A helix-borne tyrosine, offering both a ring to pack against and a hydroxyl for hydrogen bonds, stands out in this site on the 5'-3' exonuclease domain of flap endonuclease Xni from Shewanella amazonensis.

Target sequence: ERHQLLDYIALCGDSGNKIPGIPGIGPKSASELLRTYRSLANLYHSLGTLGSRQANKLREGRDMARLSYKLAKLQTELPLHLKLSDLRVN

Starting antibody Fv: VH: QVQLVQSGAEVKKPGASVKVSCKASGYTFTSHEINWMRQAPGQGLEWMGWIDAKDASTTYADKFQGRVTFTLDTSISTAYMELSRLRSDDTAVYYCARPESPGFNPTFAYWGQGTLVTVSS VL: DVVMTQSPLSLPVTLGQPASISCRSSQSVEAEFDTYFLHWYLQKPGQSPQLLIYLLSNRASGVPDRFSGSGSGTDFTLKISRVEAEDVGVYYCMQSLELPRTFGQGTKLEIK

Structure prediction before any mutation:
Amino acid sequence: ERHQLLDYIALCGDSGNKIPGIPGIGPKSASELLRTYRSLANLYHSLGTLGSRQANKLREGRDMARLSYKLAKLQTELPLHLKLSDLRVN
Amino acid sequence: QVQLVQSGAEVKKPGASVKVSCKASGYTFTSHEINWMRQAPGQGLEWMGWIDAKDASTTYADKFQGRVTFTLDTSISTAYMELSRLRSDDTAVYYCARPESPGFNPTFAYWGQGTLVTVSS
Amino acid sequence: DVVMTQSPLSLPVTLGQPASISCRSSQSVEAEFDTYFLHWYLQKPGQSPQLLIYLLSNRASGVPDRFSGSGSGTDFTLKISRVEAEDVGVYYCMQSLELPRTFGQGTKLEIK
Repeated sequence: ERHQLLDYIALCGDSGNKIPGIPGIGPKSASELLRTYRSLANLYHSLGTLGSRQANKLREGRDMARLSYKLAKLQTELPLHLKLSDLRVN
Repeated sequence: QVQLVQSGAEVKKPGASVKVSCKASGYTFTSHEINWMRQAPGQGLEWMGWIDAKDASTTYADKFQGRVTFTLDTSISTAYMELSRLRSDDTAVYYCARPESPGFNPTFAYWGQGTLVTVSS
Repeated sequence: DVVMTQSPLSLPVTLGQPASISCRSSQSVEAEFDTYFLHWYLQKPGQSPQLLIYLLSNRASGVPDRFSGSGSGTDFTLKISRVEAEDVGVYYCMQSLELPRTFGQGTKLEIK
């Protein structure tokens, strides 16, 4: 589930946290792709099985997906880090 | 429901060829590749290669290159594996398998029942 | 080729007790996005293999939650929290990042 959440955000972004995602890939498309391919890594190994328009969007957006994944991952780690810091008071 | 049904057991002499069929049902045949594995008696699994059901392109493990051929008949949703110049160490159960996800994906979620090929002199 | 090495090769277990199977890869099987192309199969006596765990830790459909997969680097583990009679068979790890796809040599789980 955690890996699917980060994969999802890497595809369609998260405007609330200023994570861009891949242009042209919305929440519905991201959900459908992940339901079919199970992971973002597998999706990118399987681009030949997609329609050419969608495959091109994913191919062209790979660097943005990498960035968005890293940003989303940092967001999940920052709250945990801050929470641990808060608990160490005294 | 996804099913892969293989042809029956074969007994062959060294030097002969064998062709194993794998009939698929319960899904769009051209949507997923078909992988082939074998398992010698009392031994582990060995990947032989795959065929893309969409365009019939093949990838063979180096060990079998030159002796194995994968083909398709999409009109009857069937994949074939032919192994030539058989040797006694080709005696094994041969399996076809389809991944869960399309493409070069990582899993073998659906397996045929296996086809025993016995090569005896 | 990526060599997958399992241990133990034979694993007698008492019903109801935990079991753990190790798998080591000769090189990384990690792709982008924190994803490991590492999977586990069970072959019950007289049957075809069946997928248990895919992409390191995801249970395949219908697989009980007593099965779990984990790992990092090149070291991977399949755990069964409470072994049941139906768990008897040979367990294989497999990597699918590199071609050829390669399996471990198998771990035979038996009830003692």

All structures here are predictions, and each effect comes from comparing modelled interfaces, not from measurement. H: and L: mark the binder's heavy and light chains, target residues have no prefix, and numbering is sequential along each chain.

Initially, CDR-L1 lies against that tyrosine, Tyr69, while CDR-H3 meets Thr36, Tyr37 and Arg38. Each mutant is built on, and compared with, the best design so far.

## Mutant 1

H:Phe104→Met and H:Pro106→Ile replace CDR-H3 residues that only graze Asn42, the phenylalanine also brushing His45 and Ser46. The mutant outperforms the start in silico, and both substitutions are kept. H:Met104 packs against Arg38, H:Ile106 meets Asn42, and the H:Gly103 backbone hydrogen-bonds to Asn42, though H:Pro102 leaves Thr36 and Tyr37. The loop probably sits more snugly overall.

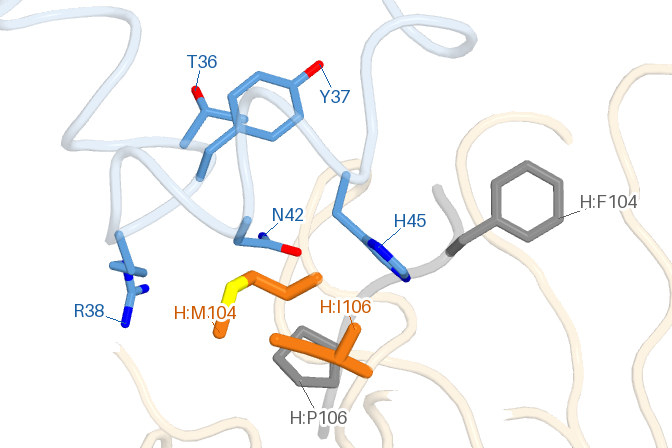
H:Phe104→Met and H:Pro106→Ile near Arg38 and Asn42, with old side chains overlaid in gray, new ones in orange and target residues in blue. Each close-up shows one of several predicted models, with close polar atoms joined by dashes; the discussion ignores those that don't recur across predictions.

## Mutant 2

H:Gly103→Ala and H:Met104→Ile alter the residues touching Asn42 and Arg38, respectively. The prediction is essentially unchanged, and neither is retained. H:Ala103 adds packing against Thr36 and Tyr37, and H:Ile104 touches Tyr37 and Arg38. Losing the H:Ser101 bond to Thr36 and H:Ile106 packing against Asn42 may offset this.

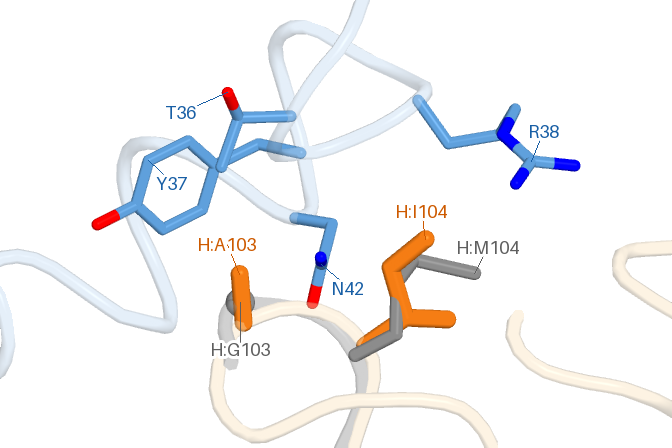
H:Gly103→Ala and H:Met104→Ile with Thr36, Tyr37, Arg38 and Asn42.

## Mutant 3

H:Met104→His and H:Ile106→Gln put polar groups where hydrophobic ones rest against Arg38 and Asn42. The pair is expected to hurt and is dropped. H:Gln106 hydrogen-bonds to Asn42, but H:Gly103 no longer does, and H:His104 leaves Arg38. Nonpolar packing seems to suit this patch better.

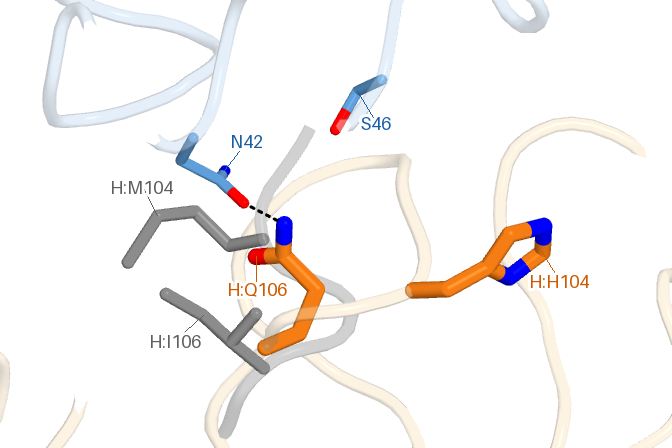
H:Met104→His and H:Ile106→Gln with Asn42 and Ser46, the old binder overlaid on the new pose.

## Mutant 4

H:Pro102→Thr changes a residue that skims Thr49. L:Phe33→Met removes a ring nestled among Leu40, Ala41, Tyr44, Ala65, Arg66 and Tyr69. A large predicted loss rules the pair out. H:Thr102 remains marginal, while L:Met33 keeps the backbone bond to Tyr69 but misses Ala41 and Tyr44. A flexible chain probably fills this pocket less well, although losing the proline may contribute.

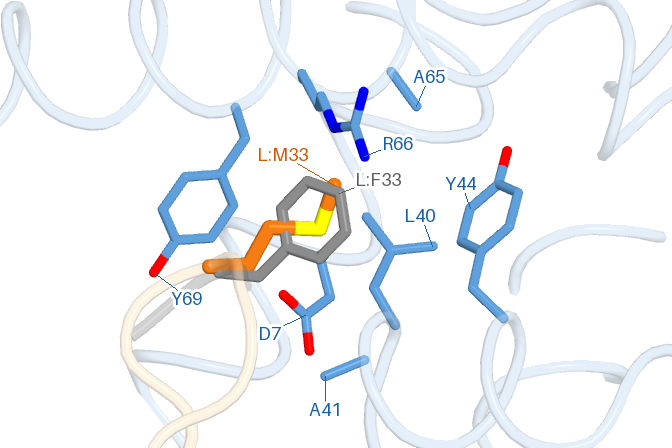
L:Phe33→Met among Leu40, Ala41, Tyr44, Ala65, Arg66 and Tyr69.

## Mutant 5

In CDR-L3, L:Leu97→Val shortens a residue that brushes His45, and L:Leu99→Pro replaces one with no lasting contact. The mutant draws level in silico and is set aside. Neither new residue engages the target, which may explain the tolerance. Elsewhere, L:Asn58 gains a bond to His3 and H:Ser101 loses its bond to Thr36.

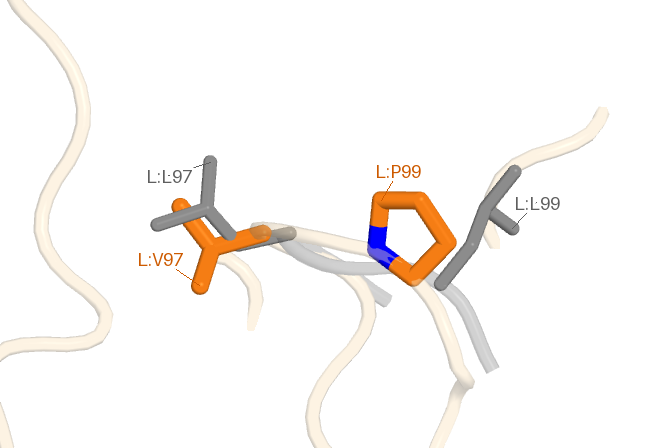
L:Leu97→Val and L:Leu99→Pro, with no target residue near enough to draw.

## Mutant 6

L:Phe33→Val shrinks the pocket residue beside Tyr69, and L:Ser96→His enlarges one at the edge of His45. This mutant underperforms badly in silico and is discarded. Its placement is too uncertain for contacts to be read. Valine is plausibly too short for the pocket, but the histidine's share is unknown.

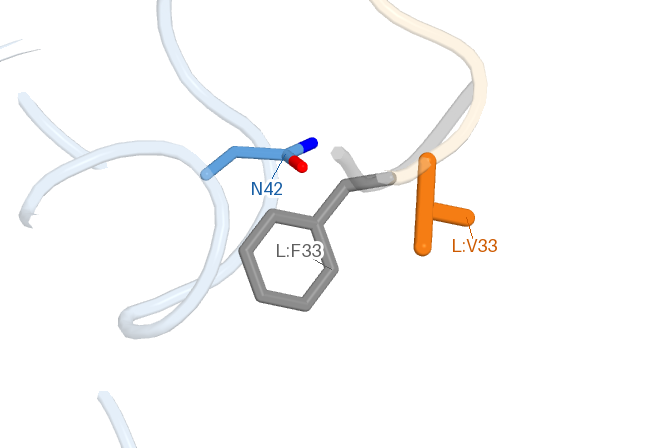
L:Phe33→Val with Asn42, the old binder overlaid on the new pose.

## Mutant 7

L:Thr35→Ser trims a contact with Ala41, and L:Phe37→Thr removes a ring lying across Ala41, Asn42 and His45. The result is a predicted loss, so neither stays. L:Ser35 hardly reaches Ala41, L:Thr37 disengages, and the binder shifts, breaking the salt bridge from H:Glu100 to Arg38. The original pair may brace the binder's orientation.

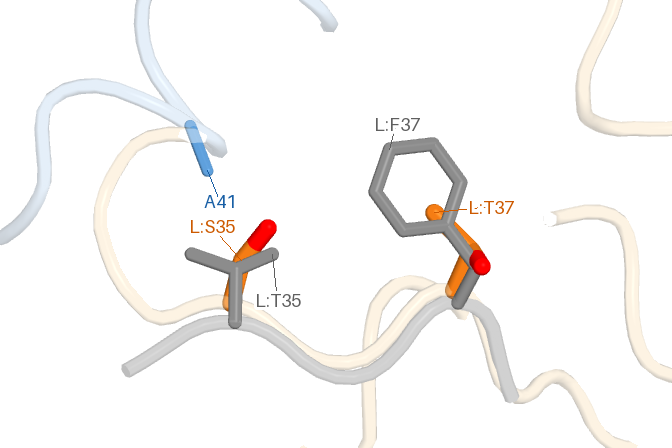
L:Thr35→Ser and L:Phe37→Thr with Ala41, the old binder overlaid on the new pose.

## Mutant 8

H:Gly103→Ala adds a methyl where the backbone bonds to Asn42, and H:Asn105→Asp charges a residue with no stable partner. Together they bring a predicted gain and are carried forward. H:Ala103 keeps that bond and packs against Thr36 and Tyr37, while H:Asp105 hydrogen-bonds to His45. The alanine gave no net gain in mutant 2, which hints at a role for aspartate, though neither substitution is tested alone.

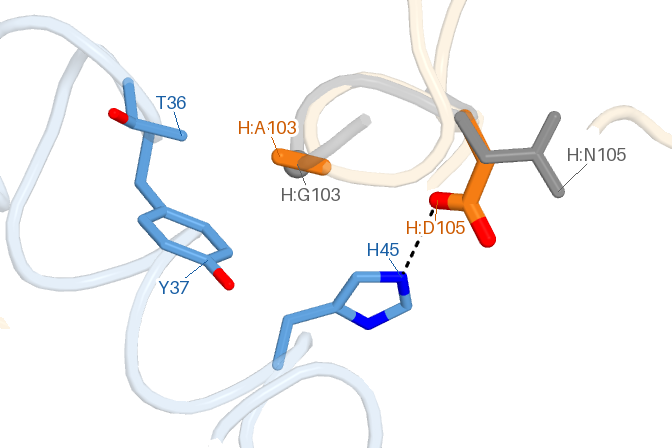
H:Gly103→Ala and H:Asn105→Asp with Thr36, Tyr37 and His45.

## Mutant 9

L:Phe33→Trp enlarges the pocket ring, and L:Asp34→Leu removes a carboxylate that bonds to Tyr69 and pairs with Lys73. The combination is expected to hurt severely and is not kept. No reliable pose emerges. Tryptophan may crowd the pocket, and leucine cannot make the aspartate's polar contacts.

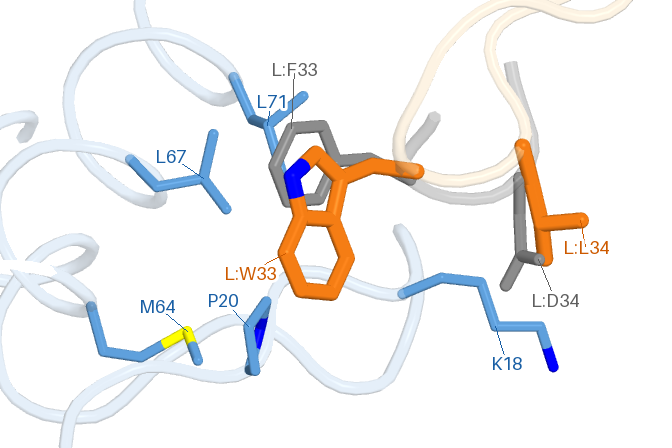
L:Phe33→Trp and L:Asp34→Leu with Met64, Leu67 and Leu71, the old binder overlaid on the new pose.

## Mutant 10

H:His32→Tyr changes a CDR-H1 residue without a regular contact, and L:Thr35→Gln lengthens one resting on Ala41. The mutant underperforms in silico and is dropped. H:Tyr32 stays unengaged, while L:Gln35 additionally reaches His3 and Ser39, and the neighbouring backbone bonds to His3. These added contacts do not explain the loss.

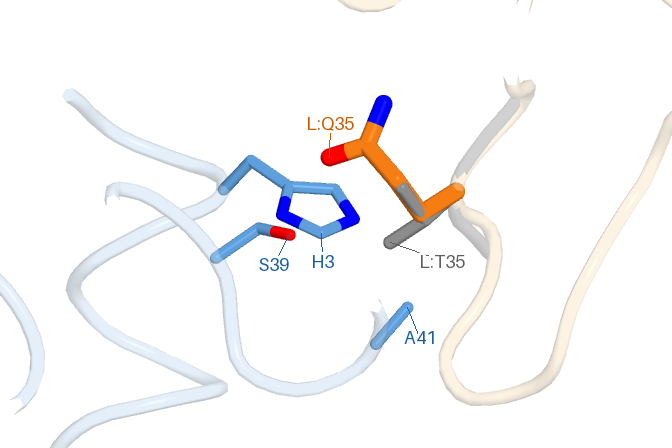
L:Thr35→Gln with His3, Ser39 and Ala41.

## Mutant 11

H:Ala103→Gly and H:Met104→Phe restore starting residues where alanine touches Thr36 and Tyr37 and methionine touches Arg38. A predicted loss leaves the best design so far in place. The Asn42 bond survives and H:Phe104 still meets Arg38, but glycine gives up the methyl's packing. That is a plausible cause, though the ring may also fit less well.

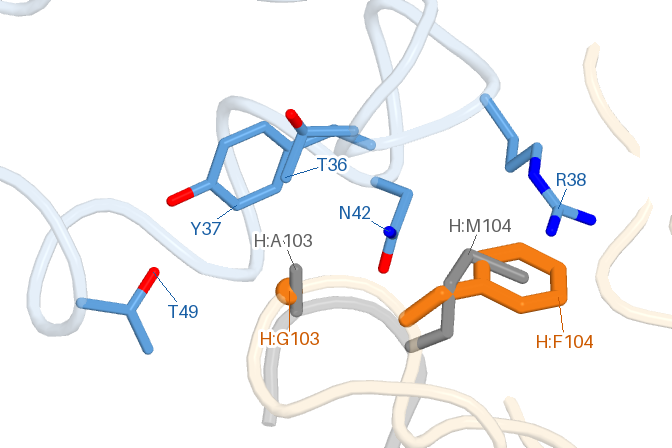
H:Ala103→Gly and H:Met104→Phe with Thr36, Tyr37, Arg38 and Asn42.

## Mutant 12

H:Glu100→Ile removes the charge paired with Arg38, and H:Ile106→Pro replaces a side chain lying against Asn42 and His45. The predicted loss is large, and both are rejected. H:Ile100 merely leans on Arg38, H:Pro106 misses His45, and H:Ala103 loses its packing and its Asn42 bond. Both the missing salt bridge and proline's backbone constraint could be responsible.

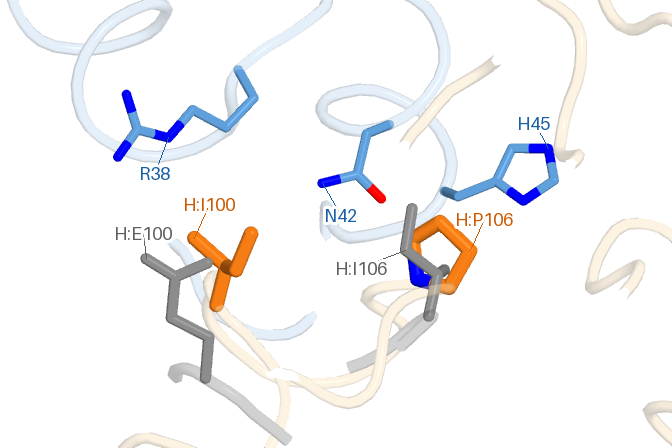
H:Glu100→Ile and H:Ile106→Pro with Arg38, Asn42 and His45.

## Mutant 13

L:Phe33→Leu and L:Asp34→Leu replace the pocket ring and the acidic partner of Tyr69 and Lys73. In silico the mutant underperforms by a wide margin and goes no further. Its pose is unresolved. Hydrophobicity alone seems insufficient here, though the two effects cannot be separated.

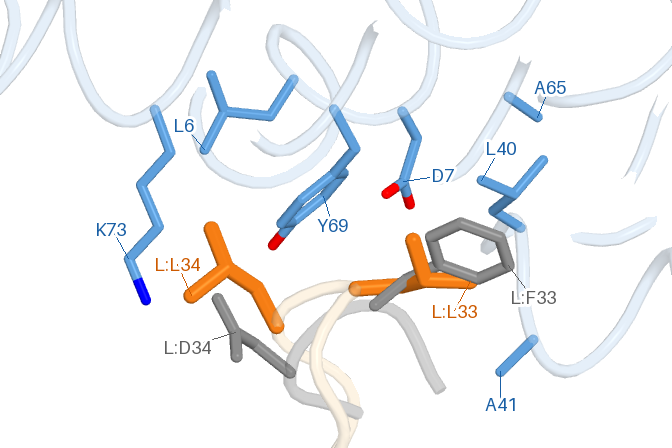
L:Phe33→Leu and L:Asp34→Leu with Leu40, Ala41, Tyr69 and Lys73.

## Mutant 14

H:Glu33→Lys and L:Arg101→Glu reverse charges in CDR-H1 and CDR-L3, neither in regular contact with the target. The swap is expected to help and joins the best design so far. Neither new residue engages the target, but L:Thr35 and the L:Phe33 backbone gain hydrogen bonds to His3, while L:Tyr54 stops packing against Arg38. The effect is presumably indirect, perhaps through loop positioning.

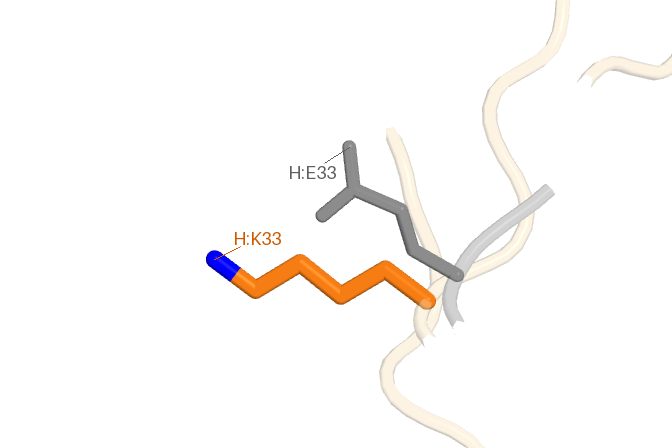
H:Glu33→Lys, with no target residue near enough to draw.

## Mutant 15

H:His32→Tyr again changes an unengaged residue, now with L:Thr35→Glu, where threonine touches Ala41 and bonds to His3. This pair is expected to hurt and is left out. H:Tyr32 finds no partner, and L:Glu35 bonds to Ser39, but the His3 bonds from this position and L:Phe33 disappear. As in mutant 10, a longer side chain may fit poorly, or the shared tyrosine may be at fault.

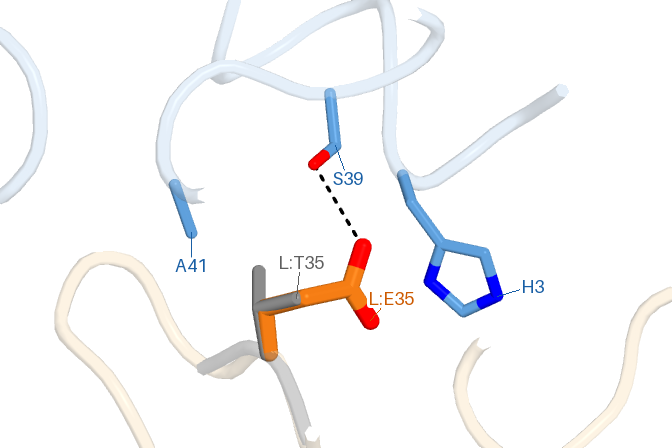
L:Thr35→Glu with His3, Ser39 and Ala41.

## What the predictions favor

Mutant 14 is the overall best and far outperforms the start in silico, with a confidently modelled interface. It carries H:Glu33→Lys, H:Gly103→Ala, H:Phe104→Met, H:Asn105→Asp, H:Pro106→Ile and L:Arg101→Glu.

Final sequence: VH: QVQLVQSGAEVKKPGASVKVSCKASGYTFTSHKINWMRQAPGQGLEWMGWIDAKDASTTYADKFQGRVTFTLDTSISTAYMELSRLRSDDTAVYYCARPESPAMDITFAYWGQGTLVTVSS VL: DVVMTQSPLSLPVTLGQPASISCRSSQSVEAEFDTYFLHWYLQKPGQSPQLLIYLLSNRASGVPDRFSGSGSGTDFTLKISRVEAEDVGVYYCMQSLELPETFGQGTKLEIK

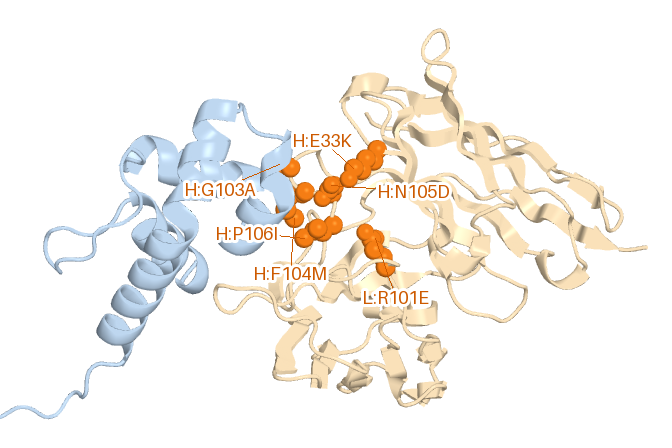
The final complex, with the target pale blue, the binder pale orange and side chains that differ from the start as orange spheres.

In CDR-L1, the predictions favor aromatic rings flanked by acids. L:Phe33 fills the pocket beside Tyr69, and L:Phe37 covers Ala41, Asn42 and His45. L:Glu32 pairs with Arg62 and Arg66, L:Asp34 engages Tyr69 and Lys73, and compact L:Thr35 fits against Ala41 and His3.

In CDR-H3, they favor nonpolar packing supported by carboxylates: small H:Ala103 against Thr36 and Tyr37 with its backbone bonded to Asn42, H:Met104 and H:Glu100 at Arg38, and H:Ile106 and H:Asp105 at His45. Away from direct contact, they prefer H:Lys33 together with L:Glu101.

Since every substitution comes paired, the cautions are inferences: avoid replacing either CDR-L1 ring, exchanging salt-bridging acids for hydrophobic residues, or making heavy positions 104 and 106 both polar. Extra contacts alone do not ensure a predicted gain.